The binder covered a largely hydrophobic stretch of β-strands, with neighbouring loops, on a phytanoyl-CoA dioxygenase family protein from a Betaproteobacteria bacterium. It was a 63-residue minibinder of helices and short strands.

Target: MPSVFGDHALIQAWAFKYDQRMRGTNLHADLAKVNVNFWITPDAACEDRETGGMVVYDVPAPRNWSFQDYNNNRAKIDAYMKEQGAKPHRVPYRENRCVLFDSTLFHATDELHFKPGYSNRRVNITLLYGKALHF

Starting binder: MSIIDYLIDYFARRVEEVGDGRYRFIPRPEISERVYRRLMELLRENPIIEVSIGDLLERLRRR

Here is the predicted structure of the unmutated complex.
């Protein structure tokens, strides 16, 4: 039986540099209680002030769903979100912005419209806390 | 880049490269528990919070 020692206090870093062809994460929830995002790329690199960040919905994943349901079963997620009347909280990209949220809420990376070039790529640091407390 | 280095140093005892430009943070034990508890307190009334990086770090240093 594999050790799950790392699952009890896991901190994940980062999506580090998205080029203009990469996509962020699809709609999902995490096996963590707190998600913290840090955005570092200069504002000048973001071509659309209304996107570039993330969207968090006001609906948490049900506790009785499997991990596969939270992260991969898009049809089930979409149906549940519609049933619950989920409302988006869109957080546009801004340099020096931090977004802190209940990680069990469904969320996704918003559309990315960053300038080409290495120094313009979207840099994101993500920390997840409390994963061990869910088992 | 100094801000990235500062964030890593604040939250992690060390960082391990995993590949594909991804890094895994090995947390500081005493800081991780305190940070988790403090973050949960911040989220009690508002499950989604937007702050500056500096403001968050200041809030994490207070009791």
């Amino acid at each position: 039986m594999p050790s799950v020692f790392g699952d009890h206090a896991l901190i994940q870093a980062w999506a580090f540099k998205y080029d203009q062809r990469m996509r962020g994460t699809n709609l999902h929830a995490d096996l963590a209680k707190v998600n913290v995002n840090f955005w570092i790329t200069p504002d000048a690199a973001c071509e659309d002030r209304e996107t570039g960040g993330m969207v968090v919905y006001d609906v948490p994943a049900p506790r009785n769903w499997s991990f596969q349901d939270y992260n991969n079963n898009r049809a089930k997620i979409d149906a549940y979100m519609k049933e619950q009347g989920a409302k988006p909280h869109r957080v546009p990209y801004r340099e020096n912005r931090c977004v802190l949220f209940d990680s069990t809420l469904f969320h996704a990376t918003d559309e990315l419209h960053f300038k080409p070039g290495y120094s313009n790529r979207r840099v994101n640091i993500t920390l997840l806390y409390g994963k061990a407390l869910h088992f | 880049m100094s801000i990235i280095d500062y964030l890593i140093d604040y939250f992690a005892r060390r960082v391990e490269e995993v590949g594909d430009g991804r890094y895994r943070f090995i947390p500081r034990p005493e800081i991780s528990e305190r940070v988790y508890r403090r973050l949960m307190e911040l989220l009690r009334e508002n499950p989604i919070i937007e702050v500056s990086i500096g403001d968050l770090l200041e809030r994490l240093r207070r009791r």

All structures and effects here were computed, not measured. Each variant was compared with the baseline, the best design up to that point, and all swaps were in the binder.

## Variant 1: Y36R/L39K

In the binder's second helix, Tyr36 lay against target Lys33, Val34, Tyr129 and Gly130, and Leu39 against target Val34, Val36, Leu100 and Tyr129. When it came to Y36R/L39K, predicted binding got much worse. No reliable pose emerged, probably because charged side chains suited this greasy patch poorly.

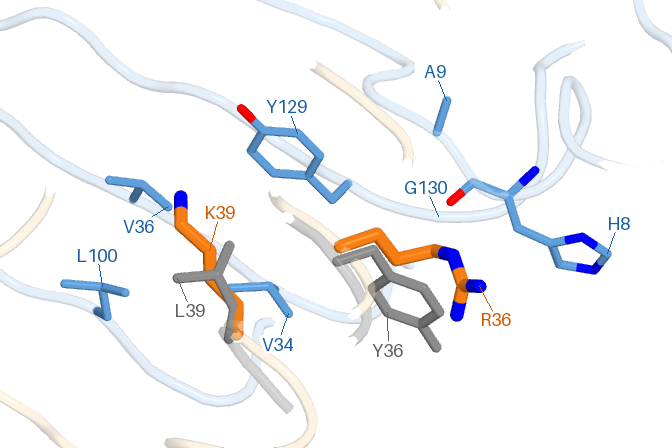
Y36R/L39K near target Val34, Leu100 and Tyr129, with old side chains gray, new ones orange and target residues blue. Throughout, dashed lines are the polar contacts of just the one model drawn; the text follows the consensus of the predictions, so the two can differ.

## Variant 2: I4L/G21I/Y23W/E50Y

Binder Ile4 touched target Ile40, Gly21 and Tyr23 grazed the target strand spanning Ala13 to Phe16, and Glu50 hydrogen-bonded to target His89. These swaps left a much weaker predicted binder. The pose shifted: Leu4 lost steady contact, Trp23 met target Ala15, and Tyr50 traded its hydrogen bond for packing. No single cause stood out.

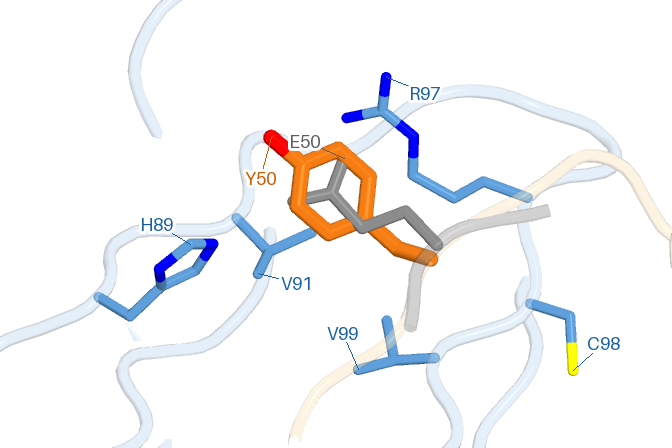
E50Y beside target His89, Val91, Arg97 and Val99.

## Variant 3: F11L/V35L/L39R/V51I

Binder Phe11 rested on target Phe38 and Leu127, Val35 on target Tyr129, and Leu39 in the greasy patch, while Val51 paired its backbone with target Cys98. The modelled complex seemed far more loosely bound. Its pose was uncertain, with the charge at 39 one plausible cause.

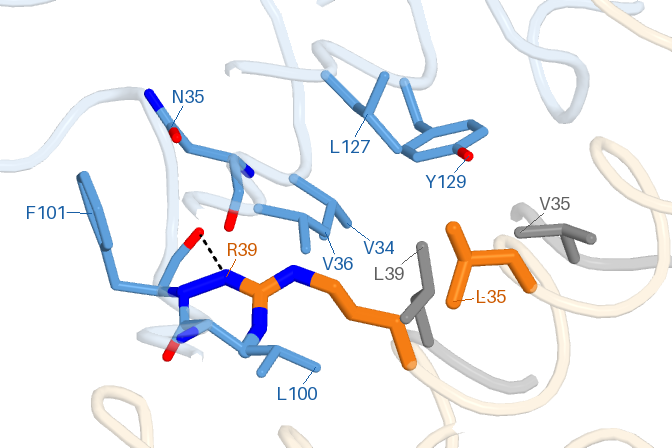
L39R and V35L near target Val34, Leu100 and Tyr129.

## Variant 4: Y23D/L43A

Binder Tyr23 brushed target Ala13 and Trp14, and Leu43 sat against target Val34, Leu100 and Phe101. The variant was predicted to associate far less readily. It could not be placed reliably. Alanine may have left a hydrophobic gap, though Asp23 could also have contributed.

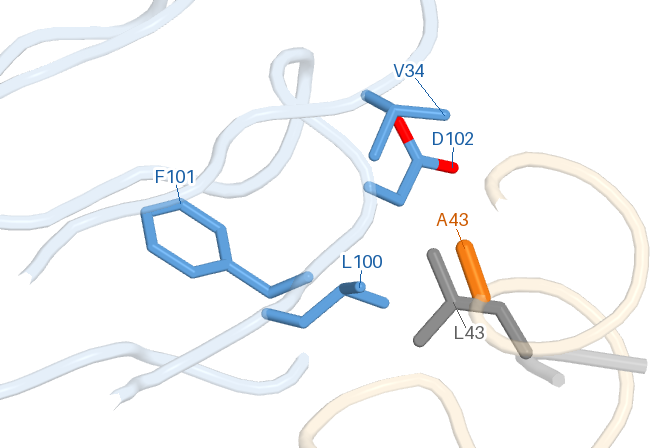
L43A beside target Val34, Leu100 and Phe101.

## Variant 5: F11E/Y23L

Phe11, in the binder's first helix, covered target Phe38 and Leu127, while Tyr23 made only glancing contact. Against the baseline, this was predicted to be a poorer binder. Glu11 instead reached target Leu10 and hydrogen-bonded to target Tyr129, and Leu23 touched target Ala15. The new bond apparently did not repay the lost aromatic packing.

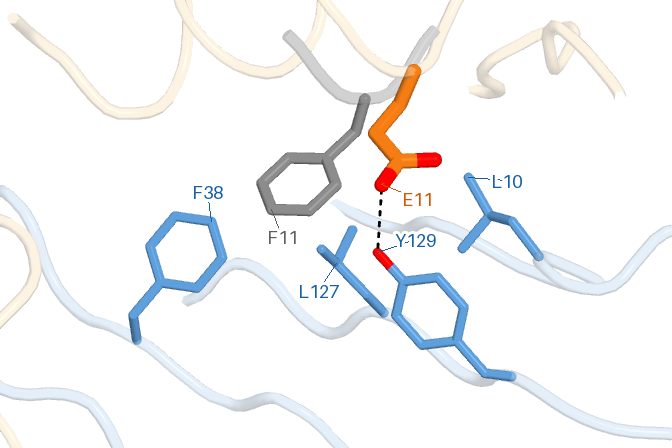
F11E among target Leu10, Phe38, Leu127 and Tyr129.

## Variant 6: F11K/R22L/M40I/L43A

Binder Phe11 contacted target Phe38 and Leu127, Arg22 leaned on target Trp14, and both Met40 and Leu43 met target Val34. Predicted binding fell sharply, and no dependable pose was found. Weakening the hydrophobic faces of both helices at once may explain this.

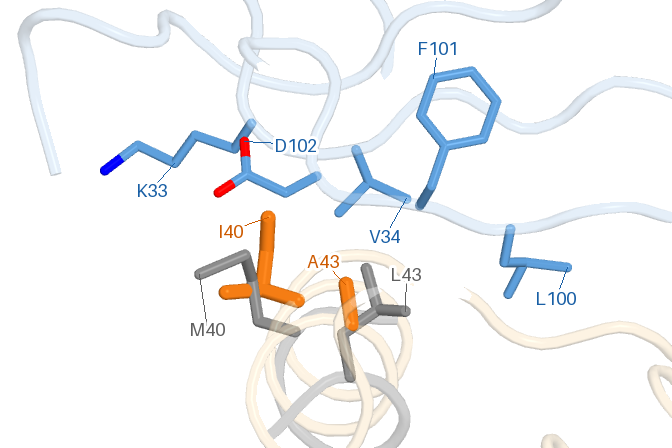
L43A and M40I near target Val34, Leu100 and Phe101.

## Variant 7: F11S/E50H

Binder Phe11 sat on target Phe38 and Leu127, and Glu50 bonded to target His89 beside Val91. Swapping both gave a much weaker binder in the prediction. Ser11, probably too small to bridge the gap, made no lasting contact, and His50 touched target His89, Val91 and Val99 without the hydrogen bond.

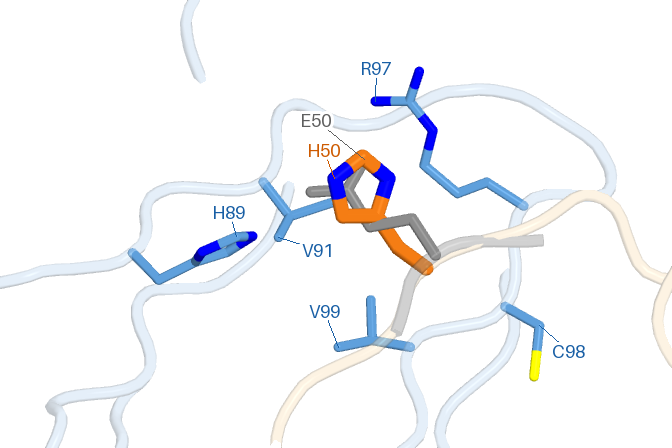
E50H beside target His89, Val91 and Val99.

## Variant 8: I4E/I49V

Ile4, early in the binder's first helix, touched target Ile40, and Ile49 met target Leu100 through both side chain and backbone. With I4E/I49V, the computed complex seemed more tightly bound, and it became the baseline.

Glu4 still touched target Ile40 and added a salt bridge to target Lys17. Val49 kept only the backbone hydrogen bond. The charge pair was the likelier source of the gain, although neither swap was tried alone.

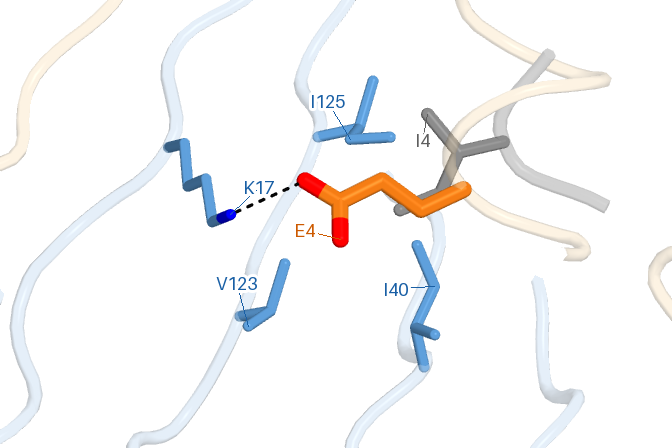
I4E near target Lys17 and Ile40.

## Variant 9: F25L/I31Q/P47L/G54D

Binder Phe25 lay on target Ala15 and Ile125, and loop residue Ile31 had no stable contact. Pro47 made a backbone hydrogen bond with target Asp102, and Gly54 skimmed target Asn96. The variant was predicted to associate more readily, so all four swaps were carried forward.

Leu25 paired its backbone with target Ala13 and touched target Trp14. Leu47 kept its backbone bond and reached target Asp58 and Leu105, Asp54 hydrogen-bonded to target Asn96, and Gln31 stayed clear. Better strand pairing and the added edge contacts may each have helped.

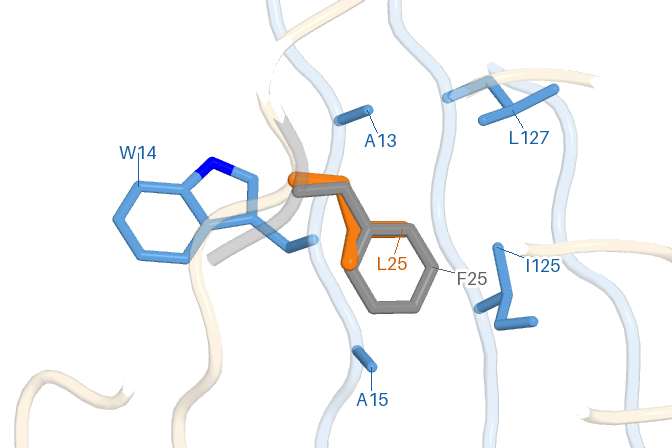
F25L beside target Ala13, Trp14, Ala15 and Ile125.

## Variant 10: L39K/E50P

Binder Leu39 occupied the patch around target Val36 and Leu100, and Glu50 now formed a salt bridge with target Arg97. This was predicted to be a far poorer binder, with no trustworthy pose. Lysine put charge in the patch again, while proline removed a charge partner and probably distorted the binder's third strand.

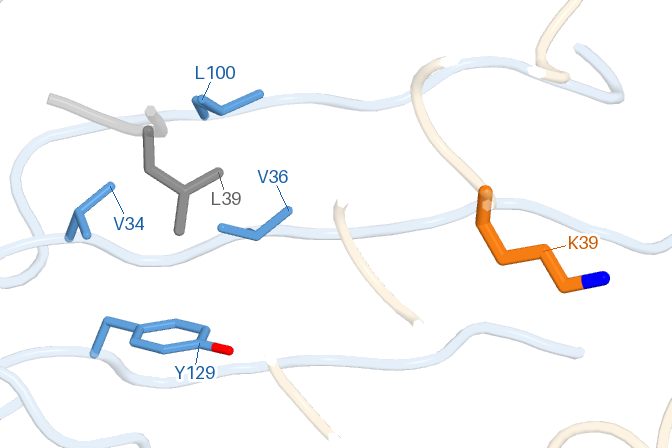
L39K, laid onto the earlier design's pose, among target Val34, Val36, Leu100 and Tyr129.

## Variant 11: L7I/L39N

Binder Leu7 touched target Phe38 and Ile125, and Leu39 spanned target Val34, Val36, Leu100 and Tyr129. Predicted binding got much worse. Ile7 kept the same partners, but Asn39 retained only target Leu100, suggesting that even an uncharged polar group fitted poorly there.

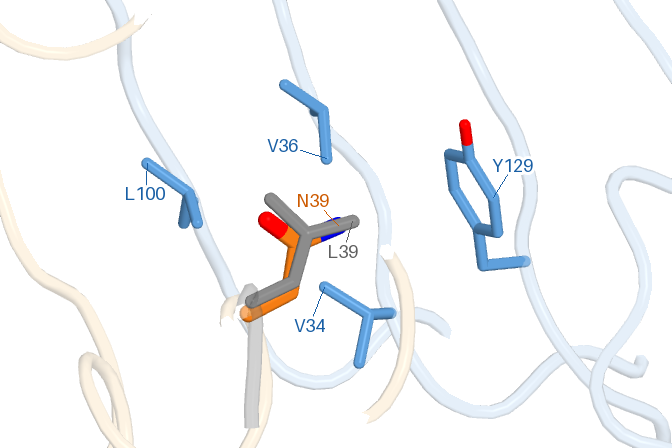
L39N among target Val34, Val36, Leu100 and Tyr129.

## Variant 12: E33A/I48M

Binder Glu33 hydrogen-bonded to target His8, and Ile48 nestled against target Val56, His89, Val99 and Phe101. Swapping these in left a roughly equal predicted binder, and the baseline stood. Ala33 only brushed target His8, while Met48 kept its partners and added target Val91. Either both swaps mattered little or they offset each other.

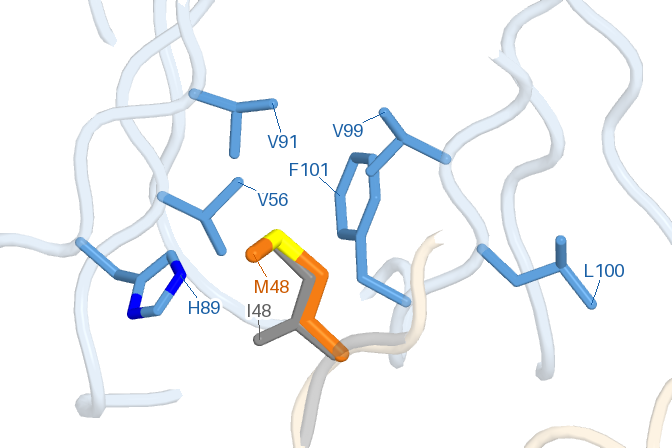
I48M among target Val56, His89, Val91, Val99 and Phe101.

## Variant 13: I3V/F11L/P27E/L43Q

Binder Ile3 touched target Ile40, and Pro27 target Leu10. Phe11 now spanned target Leu10, Phe38, Leu127 and Tyr129, and Leu43 met target Val34 and Phe101. The modelled complex seemed far looser and had no settled pose. Every swap shrank a nonpolar contact residue or made it polar, so the losses may have accumulated.

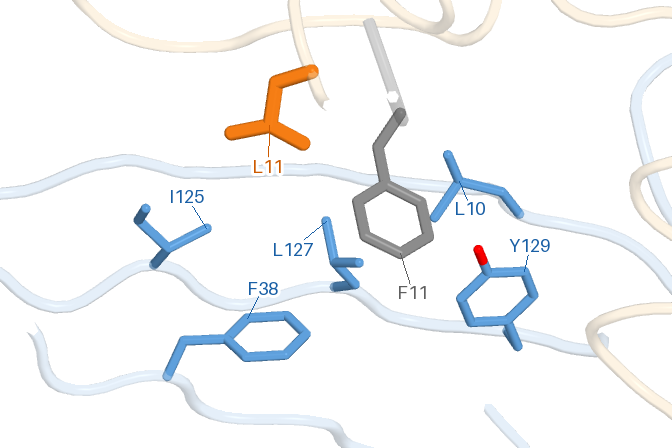
F11L among target Leu10, Phe38, Leu127 and Tyr129.

## Variant 14: L39T/I53M

Binder Leu39 filled the greasy patch, and Ile53, in the third helix, touched target Phe38 and bonded to target Asn96. The variant was expected to associate far less readily. Met53 kept those contacts and added target Cys98, whereas Thr39 lost target Val34 and Tyr129, making the shorter, more polar residue the likelier cause.

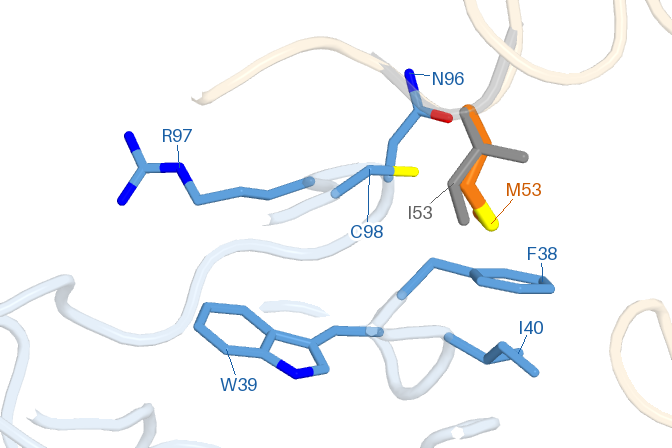
I53M near target Phe38, Asn96 and Cys98.

## Variant 15: E4L/L7E/F11L/L56M

Binder Glu4 paired with target Lys17, while Leu7, Phe11 and Leu56 all bordered target Phe38. Against the baseline, predicted binding was much poorer. Leu4 and Glu7 lost steady contact and Leu11 only grazed the target. Met56 added target Cys98, which apparently could not offset the first helix's loosened grip.

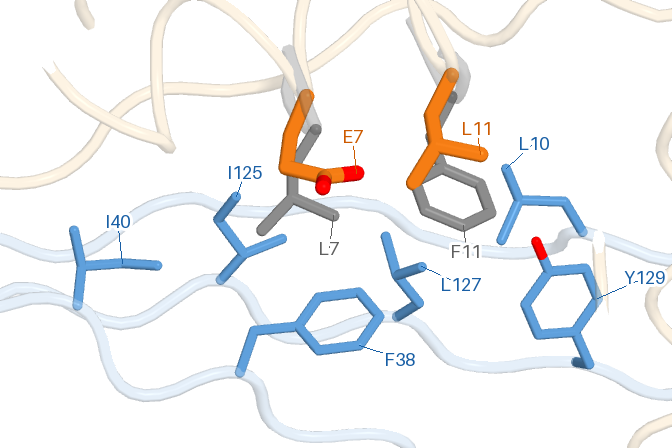
F11L and L7E near target Phe38, Ile125 and Leu127.

## Variant 16: V35E/L43F

Binder Val35 rested on target Tyr129, and Leu43 on target Val34 and Phe101. With V35E/L43F, computed binding dropped steeply. Glu35 still touched target Tyr129, Phe43 kept only target Phe101, and the distant Glu4 salt bridge disappeared. The added charge or the bulkier ring may have unsettled the fit.

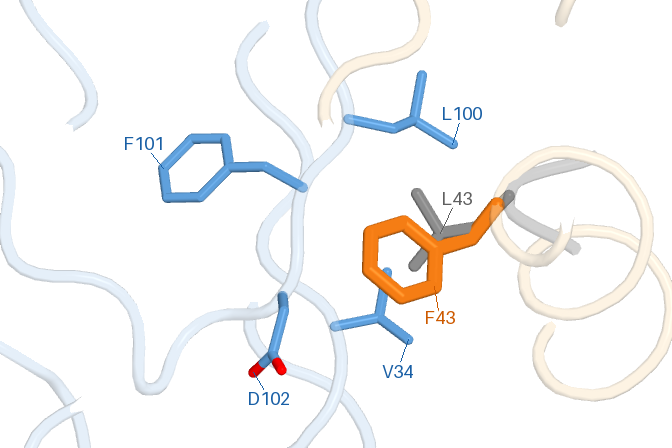
L43F beside target Val34, Leu100 and Phe101.

## Variant 17: L7M/E33N/L43F/I53M

Binder Leu7 touched target Phe38 and Ile125, Glu33 bonded to target His8, Leu43 met target Val34 and Phe101, and Ile53 bonded to target Asn96. The swaps left a much weaker predicted binder. Met7 traded target Ile125 for Ile40, Asn33 lost contact, Met53 had weaker ties to target Asn96, and Phe11 lost target Leu10 and Tyr129. Phe43 touched more of the target than leucine had, so its contacts did not explain the drop.

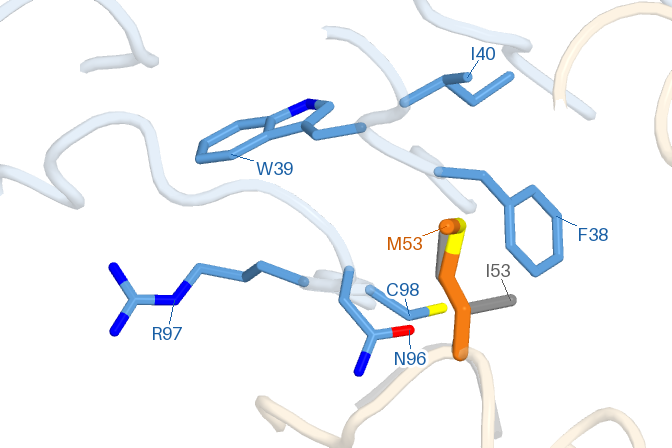
I53M near target Phe38 and Asn96.

## Variant 18: Y23H/L47M

Binder Tyr23 paired its backbone with target Ala15 and touched target Lys17, and Leu47 lay against target Asp58 and Leu105. The modelled complex seemed about as tightly bound, so the baseline stayed. His23 preserved its contacts, and Met47 added target Val56 and His89. Both kept their backbone bonds, which perhaps mattered more than the exact side chains.

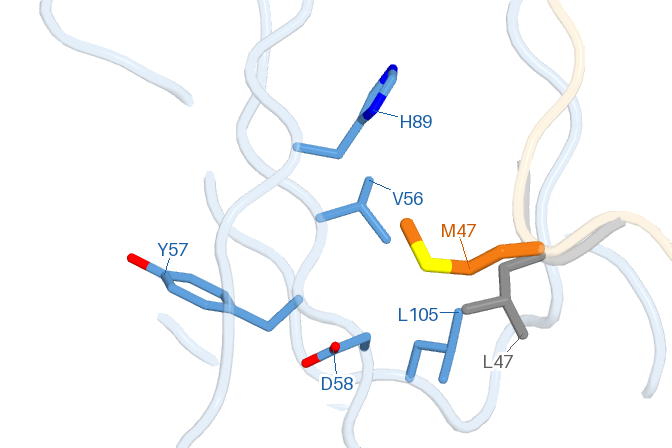
L47M near target Val56, Asp58, His89 and Leu105.

## The final design and the target's preferences

The best design was variant 9, carrying I4E/F25L/I31Q/P47L/I49V/G54D. It was predicted to bind far better than the start, with a confidently modelled interface.

Final binder: MSIEDYLIDYFARRVEEVGDGRYRLIPRPEQSERVYRRLMELLRENLIVEVSIDDLLERLRRR

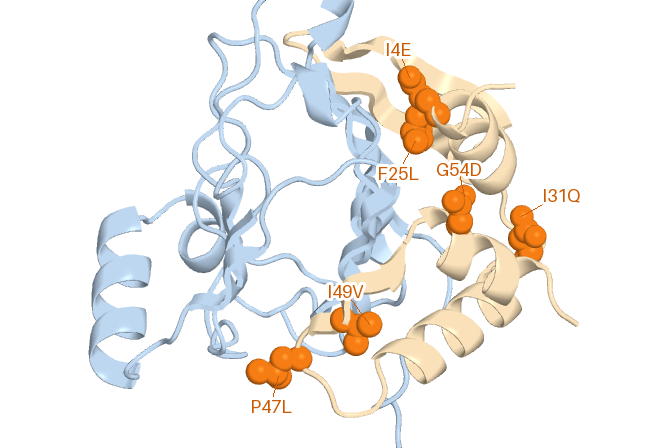
The final complex, with the target pale blue, the binder pale orange and side chains that differ from the start as orange spheres.

Swaps always came in groups, so preferences at single positions remained inferences. The predictions favored a hydrophobic centre: binder Leu7 and Phe11 over target Phe38, Ile125 and Leu127, and binder Leu39 and Leu43 over target Val34, Val36, Leu100 and Phe101, flanked by binder Val35 and Tyr36 on target Tyr129.

Around that centre, they favored backbone pairing from binder residues 21 to 25 and 47 to 53, with acidic side chains at 4, 50 and 54 facing target Lys17, Arg97 and Asn96. Histidine at 23, alanine at 33 and methionine at 47 or 48 appeared tolerable. The main things to avoid were charged or polar residues at 39, smaller or charged replacements for Phe11, and shrinking, enlarging or adding polarity to Leu43.